Our starting design was a nanobody of 120 residues, modelled against a bacterial HicA family toxin from a type II toxin-antitoxin system. It sat with its CDR2 and neighbouring framework along one loop of the toxin, while CDR3 reached toward the helix near the toxin's C terminus.

Here is the target: MGDEYLLARMMRSKAGWGQADLERLYLSFGFDKREGGKHSVYVHPADPRQLRATVARHTSLPTGYVQTAIRLIRLLKEIQSESDP

And here is the starting nanobody: QWQLVESGGGLVQAGGSLRLSCTASGFTISNDIMGWYRQTAGNEREWVALIYVRGRTLYADSVKGRFTISRDNAKNTVYLQMNSLKPEDTAVYYCTAARRIGRYRYKKYWGQGTPVTVSS

Co-folded model of the target and the binder:
């Protein structure tokens, strides 16, 4: 079941997170991981067009990566709240 | 055992049409999100179309307006009608089912693929 605690921590402070943290978050919310070059790609089966992110393989990331993850998980929750996706 | 089996692929001239079918056996698709992906040699699988349990559809920009996904739950089958085909549509096409197994989790199943070649 999604890691709501990690999500809340990232919403409180968007700095200091790396690729491994975002991977843990994405996988906990049911995203599938794919490897690509210098980046990892995370795609959710419920909406492969909109629920897609590319994350650089660094131990500390610009806050935009965290902002993207928060936005995608909010969108996932909106999709899941419909009677069916 | 369960399977997704695609059919309807082949060789077609640019501007032509093909209809792909995908039939599930060993399970019913009525509660699954169904979809189509495609893959060219040396590249990652590319999402093409998705149809939700209640019939809402979603398309990649590159195929919107030319491809139509539909489902017939009574026949346990999903279709991809491909019109106005271009050489860029040449790929192996894979049927998928995504079954909800948790609050946010889906298990994805893949067919074996059906090749489509669009000649110019």
């Amino acid at each position: 079941m999604g890691d709501e605690y990690l999500l809340a921590r990232m919403m409180r402070s968007k700095a200091g997170w790396g690729q491994a943290d975002l991977e843990r978050l994405y996988l906990s919310f049911g995203f599938d991981k794919r490897e690509g070059g210098k980046h990892s790609v995370y795609v959710h089966p419920a909406d492969p067009r909109q629920l897609r992110a590319t994350v650089a393989r660094h131990t500390s990331l610009p806050t935009g990566y965290v902002q993207t993850a928060i936005r995608l998980i909010r969108l996932l929750k909106e999709i899941q709240s419909e009677s069916d996706p | 055992q369960w399977q997704l089996v695609e059919s309807g692929g082949g060789l077609v001239q640019a501007g032509g049409s093909l209809r792909l079918s995908c039939t599930a056996s060993g399970f019913t698709i009525s509660n699954d999100i169904m979809g189509w992906y495609r893959q060219t040699a040396g590249n990652e699988r590319e999402w093409v179309a998705l149809i939700y349990v209640r019939g809402r559809t979603l398309y990649a920009d590159s195929v919107k307006g030319r491809f139509t996904i539909s489902r017939d739950n009574a026949k346990n089958t999903v279709y991809l009608q491909m019109n106005s085909l271009k050489p860029e549509d040449t790929a192996v096409y894979y049927c998928t089912a995504a079954r909800r197994i948790g609050r946010y989790r889906y298990k994805k199943y893949w067919g074996q693929g059906t090749p489509v070649t669009v000649s110019s």

Every structure and binding outcome here was computed, and none was measured. Residues are numbered sequentially along each chain, without an antibody numbering scheme.

That target loop ran from H44 to Q50. The binder's W47 and L50 lay against target P48, its Y52 hydrogen-bonded to the backbone of target A46, and its Y106 covered target H44, P45 and A46. Binder Y104 nestled among target G2, F29, L76 and K77. Salt bridges joined binder E44, R56 and D61 to target R34, E82 and R49, respectively. Each trial changed the best binder so far, which we'll call the baseline.

The first trial combined R54L and R103K, and the variant was predicted to bind the target better than the baseline. In CDR2, R54 had only grazed target D84, and the leucine found no steady partner. In CDR3, R103 had brushed target M1 and Q80, and the lysine brushed just Q80. Binder E44 also lost its salt bridge. These contacts didn't explain the gain, and neither replacement could claim it alone. Both were carried forward.

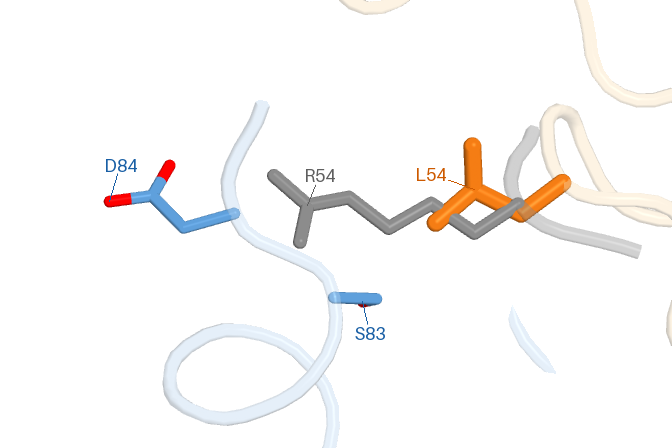
R54L is shown beside target S83 and D84, with the old side chain in gray, the new one in orange and the target's residues in blue. Throughout, dashed lines are the polar contacts of just the one model drawn; a bond that most other predictions lack is treated as absent in the text.

When R56N went into CDR2 in trial two, predicted affinity fell sharply. In this baseline R56 had no lasting contact with the target, and the asparagine variant could not be placed reliably, so no particular lost interaction accounted for the drop. The arginine stayed.

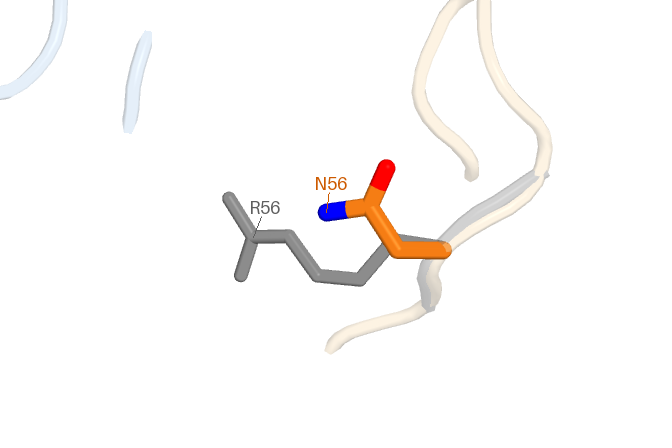
R56N is shown with the variant laid onto the earlier design's pose, with no target residue close enough to draw.

Trial three was L58V, by the model's reckoning a stronger binder than the baseline. This CDR2 leucine had skimmed target D47 and R49, whereas valine settled against R49. Elsewhere, binder I33 gained contact with target A46 and D84, and binder Y52 with target I79, although binder R100 lost its hydrogen bond to target Q80. The shorter side chain may have let the surfaces fit more closely. V58 joined the baseline.

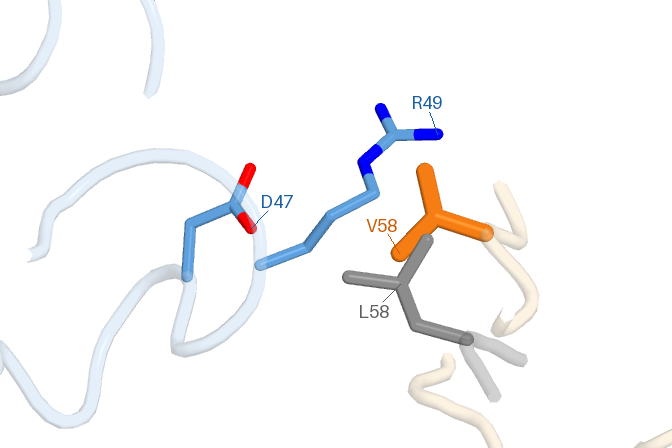
L58V is shown with target D47 and R49.

Trial four paired R56N with V58I, and the computed verdict was probably a much worse binder. By now binder R56 hydrogen-bonded to target S83, despite lying near the like charge of target R49, against which binder V58 rested. The variant had no dependable pose. Since R56N had already been costly alone, we couldn't tell what the isoleucine contributed. Neither was kept.

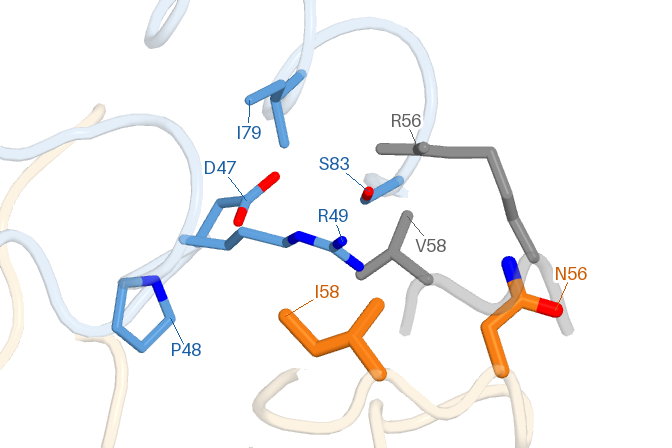
V58I and R56N are shown with target D47, P48, R49, I79 and S83.

In trial five, the L54R variant was predicted to be a worse binder than the baseline. Although L54 had arrived without a steady partner, it now lay against S83 and P85 at the target's C-terminal end and shared a backbone-to-backbone hydrogen bond with S83. Arginine made only glancing contact with those residues. A compact nonpolar side chain seemed to suit this spot better than a long, charged one, and the leucine remained.

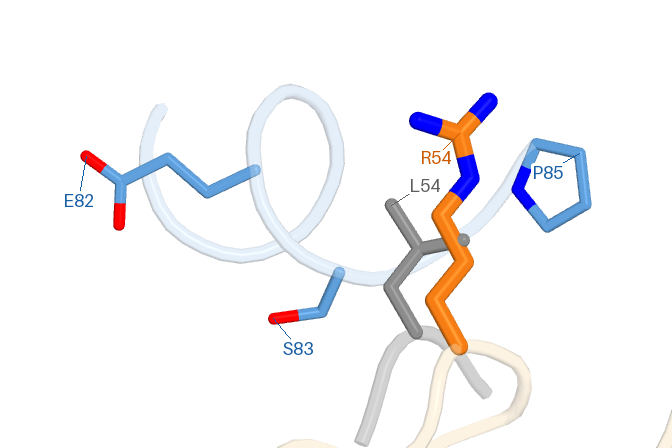
L54R is shown with target E82, S83 and P85.

With N31T and L54R put in together for trial six, modelled affinity fell. In CDR1, N31 had lightly touched target D84, and threonine held no regular contact. This time R54 hydrogen-bonded to the backbone of target E82 and D84, but the leucine's contacts were gone, and binder I33 parted from D84. Apparently the new bonds were not enough compensation, though the threonine's share was unknown. The baseline stood.

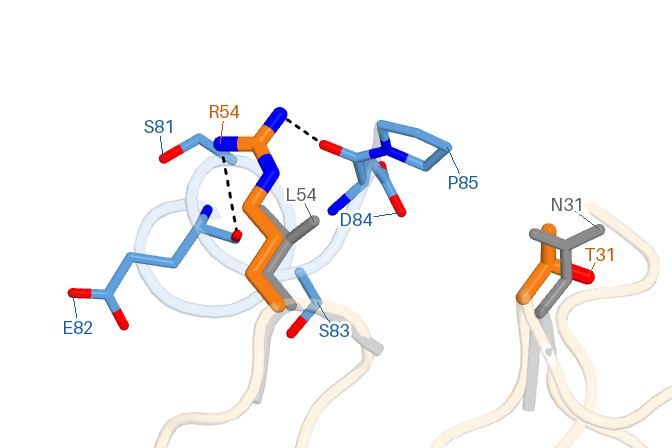
L54R and N31T are shown with the target stretch from S81 to P85.

Trial seven tried R56N alone on the current baseline, and the model judged it a far weaker binder. The arginine's hydrogen bond to target S83 was at stake, and again the variant found no convincing placement. Asparagine is shorter and neutral, so perhaps reach or positive charge mattered near this acidic part of the target. That bond could hardly be the whole story, since the same replacement had hurt before it formed. R56 was retained.

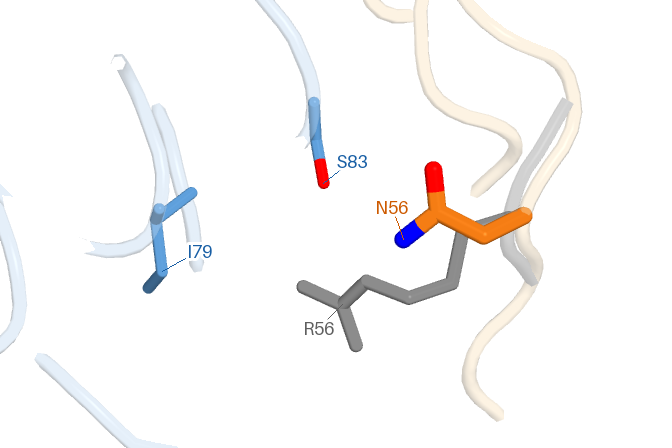
R56N is shown near target I79 and S83, with the variant laid onto the earlier design's pose.

For trial eight, L54R with K103R, the prediction read as probably a worse binder. Lysine and arginine at binder position 103 both made a backbone hydrogen bond to target Q80. At position 54, the leucine's close fit gave way to faint contacts with target E82, S83 and D84, and binder I33 again lost D84. That resembled L54R alone, without settling what K103R did. Both replacements were dropped.

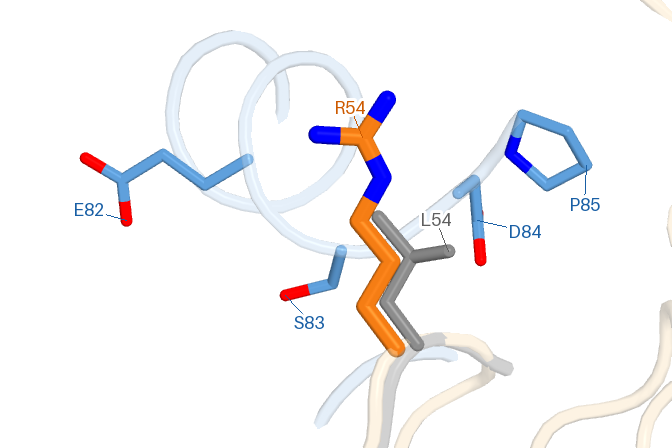
L54R is shown with target E82, S83, D84 and P85.

Trial nine's variant, V58I with K103R, was expected to bind the target less well than the baseline. Isoleucine touched target D47 as well as R49, but binder position 103 lost its backbone bond to target Q80. Binder I33 and Y52 drew away from target D84 and I79, respectively, binder L54 lost its backbone bond to target S83, and binder K64 came near the like charge of target R49. Extra bulk may have shifted the whole fit, though the two replacements couldn't be separated. The baseline was unchanged.

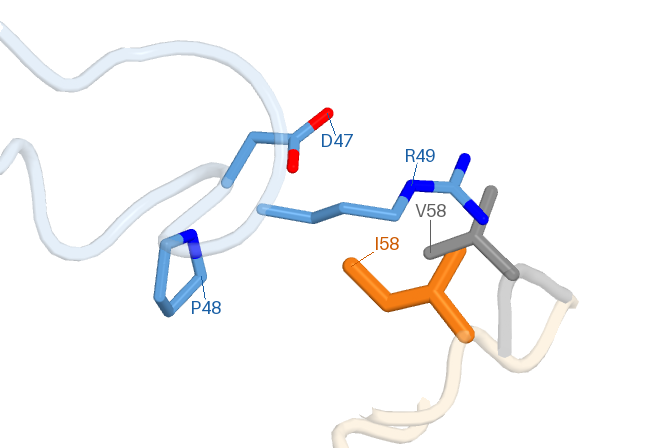
V58I is shown with target D47, P48 and R49.

When I33L and R100H went in for trial ten, predicted affinity dropped steeply. In CDR1, I33 had touched target A46 and D84, while leucine reached only A46. In CDR3, R100 had leaned on target Q80 and bonded to the backbone of target D84; histidine still bonded to D84 but left Q80. Binder V58 also lost target R49. The sparser packing offered a plausible reason, with neither replacement singled out, and neither went forward.

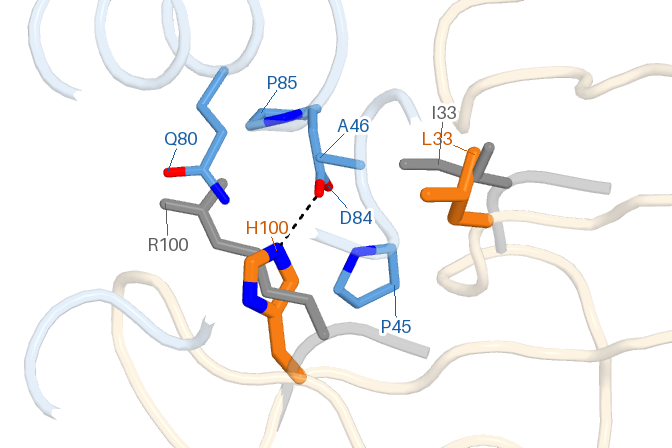
R100H and I33L are shown with target P45, A46, Q80, D84 and P85.

Trial eleven was Y52F, which the model reckoned far weaker than the baseline. This CDR2 tyrosine had hydrogen-bonded to target D47 and the backbone of target A46, while resting against target I79 and S83. The phenylalanine variant gave no trustworthy pose. Only a hydroxyl had been removed, which suggested that the target loop needed a polar partner here. The replacement was discarded.

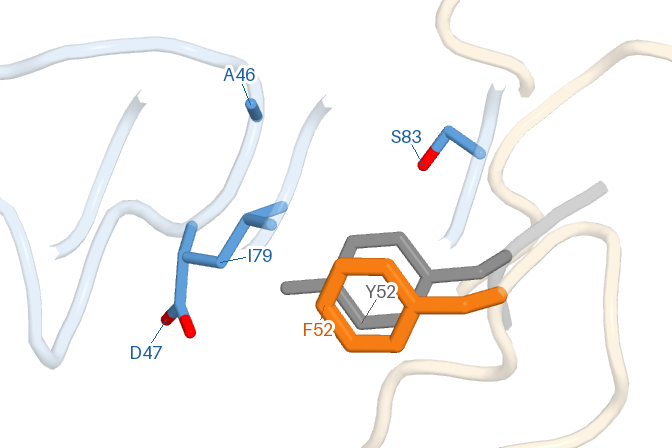
Y52F is shown with target A46, D47, I79 and S83.

On trial twelve, Y104G, the computed call was probably a much poorer binder. This CDR3 tyrosine had fitted among target G2, F29, L76 and K77, with a hydrogen bond to target E4 and a backbone bond to target H44. With glycine, the complex could not be modelled with confidence. Losing the ring presumably emptied a largely nonpolar site and may also have loosened CDR3. Y104 stayed.

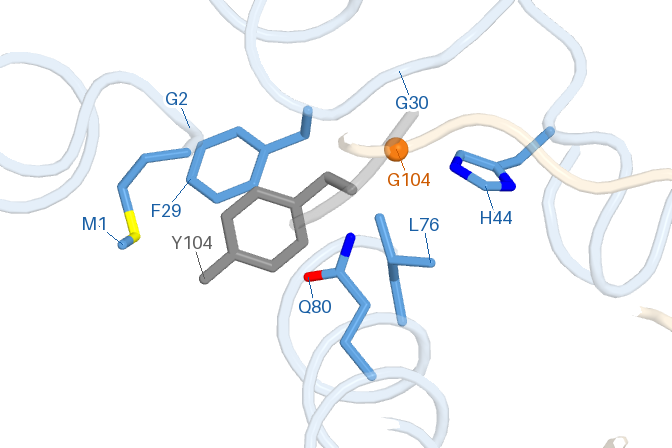
Y104G is shown with target M1, G2, F29, G30, H44, L76 and Q80.

In trial thirteen, R100Y was predicted to make a far worse binder for this target. The arginine had lain along target Q80 and bonded to the backbone of target D84, and the variant's position was left uncertain. A rigid, neutral ring may be a poor substitute for a flexible, positive side chain beside the target's acidic tail. The baseline kept R100.

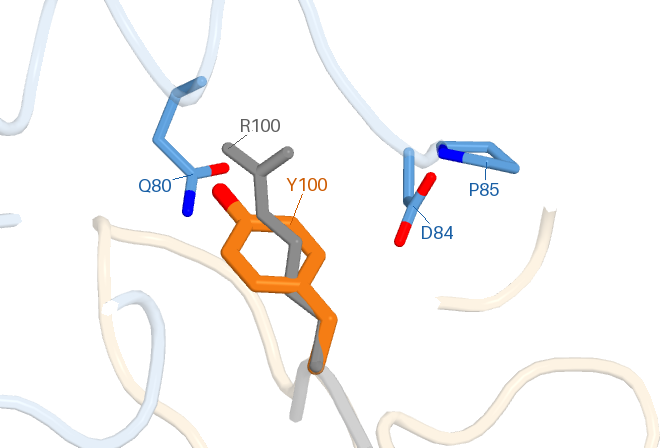
R100Y is shown with target Q80, D84 and P85.

When Y52H entered the binder in trial fourteen, computed affinity rose. Histidine kept the hydrogen bond to the backbone of target A46 and sat against A46 and S83, giving up the tyrosine's contacts with target D47 and I79. Binder R56 now formed a salt bridge with D47 and pressed against S83, while binder V58 also reached D47. A smaller ring that could still hydrogen-bond seemed to make room for its neighbours. This became the baseline.

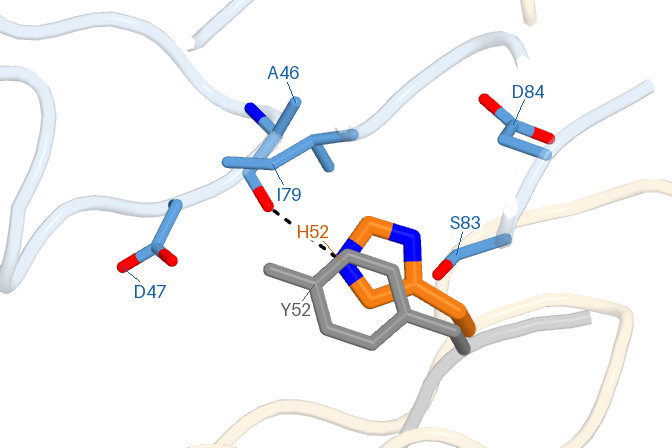
Y52H is shown with target A46, D47, I79, S83 and D84.

Trial fifteen, H52Q, was by the model's estimate a far weaker binder. Glutamine kept the bond to the backbone of target A46 and added one to target S83, but no longer lay against A46. Binder R100 gained a salt bridge with target D84, yet binder I33 and V53 both lost D84, and binder L54 lost its backbone bond to S83. Hydrogen bonding alone was apparently insufficient, and the ring's shape may have supported the surrounding fit. H52 remained.

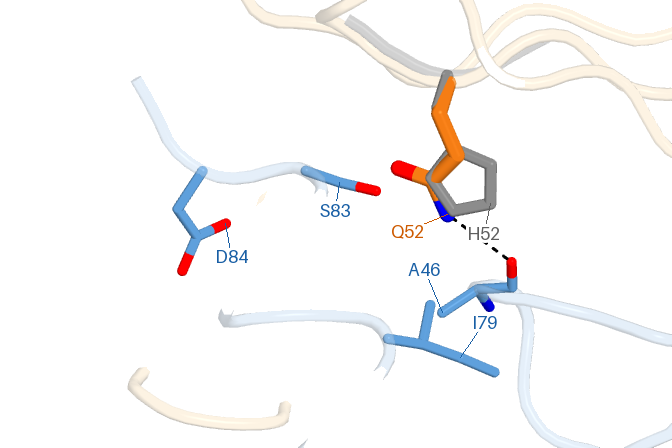
H52Q is shown with target A46, I79, S83 and D84.

Trial sixteen combined H52Y and K103E, and the prediction was probably a much worse binder. Tyrosine regained target I79, but binder R56 lost its salt bridge to target D47 and its close contact with target S83, and binder V58 lost D47, reversing what histidine had brought. Glutamate kept the backbone bond to target Q80. Its negative charge may have added a penalty near the target's acidic end, though it was never tried alone. Neither replacement was kept.

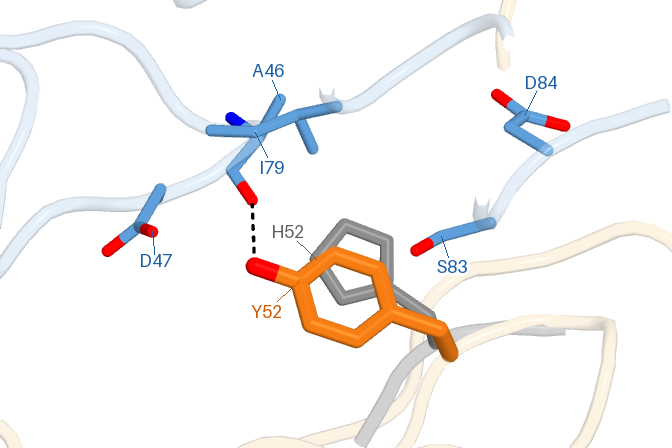
H52Y is shown with target A46, D47, I79, S83 and D84.

So the best design came from trial fourteen, carrying Y52H, R54L, L58V and R103K. It had a confidently modelled interface and was predicted to bind far better than the starting nanobody.

Here is its sequence: QWQLVESGGGLVQAGGSLRLSCTASGFTISNDIMGWYRQTAGNEREWVALIHVLGRTVYADSVKGRFTISRDNAKNTVYLQMNSLKPEDTAVYYCTAARRIGKYRYKKYWGQGTPVTVSS

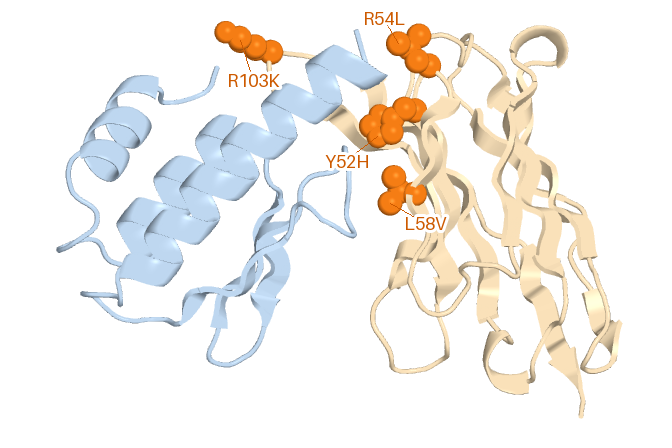
The whole final complex is shown with the target in pale blue, the binder in pale orange and the side chains that differ from the start as orange spheres.

What, then, did this target want? Along its loop and C-terminal end, the predictions favored a closely fitted CDR2: a small hydrogen-bonding ring at binder position 52, leucine at 54 against target S83 and P85, arginine at 56 reaching target D47, and compact valine at 58. In CDR3 they favored keeping the aromatic Y104 and the long, positive R100. Binder I33, W47, L50, V53 and Y106 supplied further packing, and binder K103 a backbone bond, though none was tested alone.

The predictions argued against phenylalanine or glutamine at binder position 52, arginine at 54, asparagine at 56, tyrosine at 100 and glycine at 104. Above all, they favored side chains that preserved their neighbours' fit, since a new hydrogen bond or salt bridge did not by itself bring stronger predicted binding.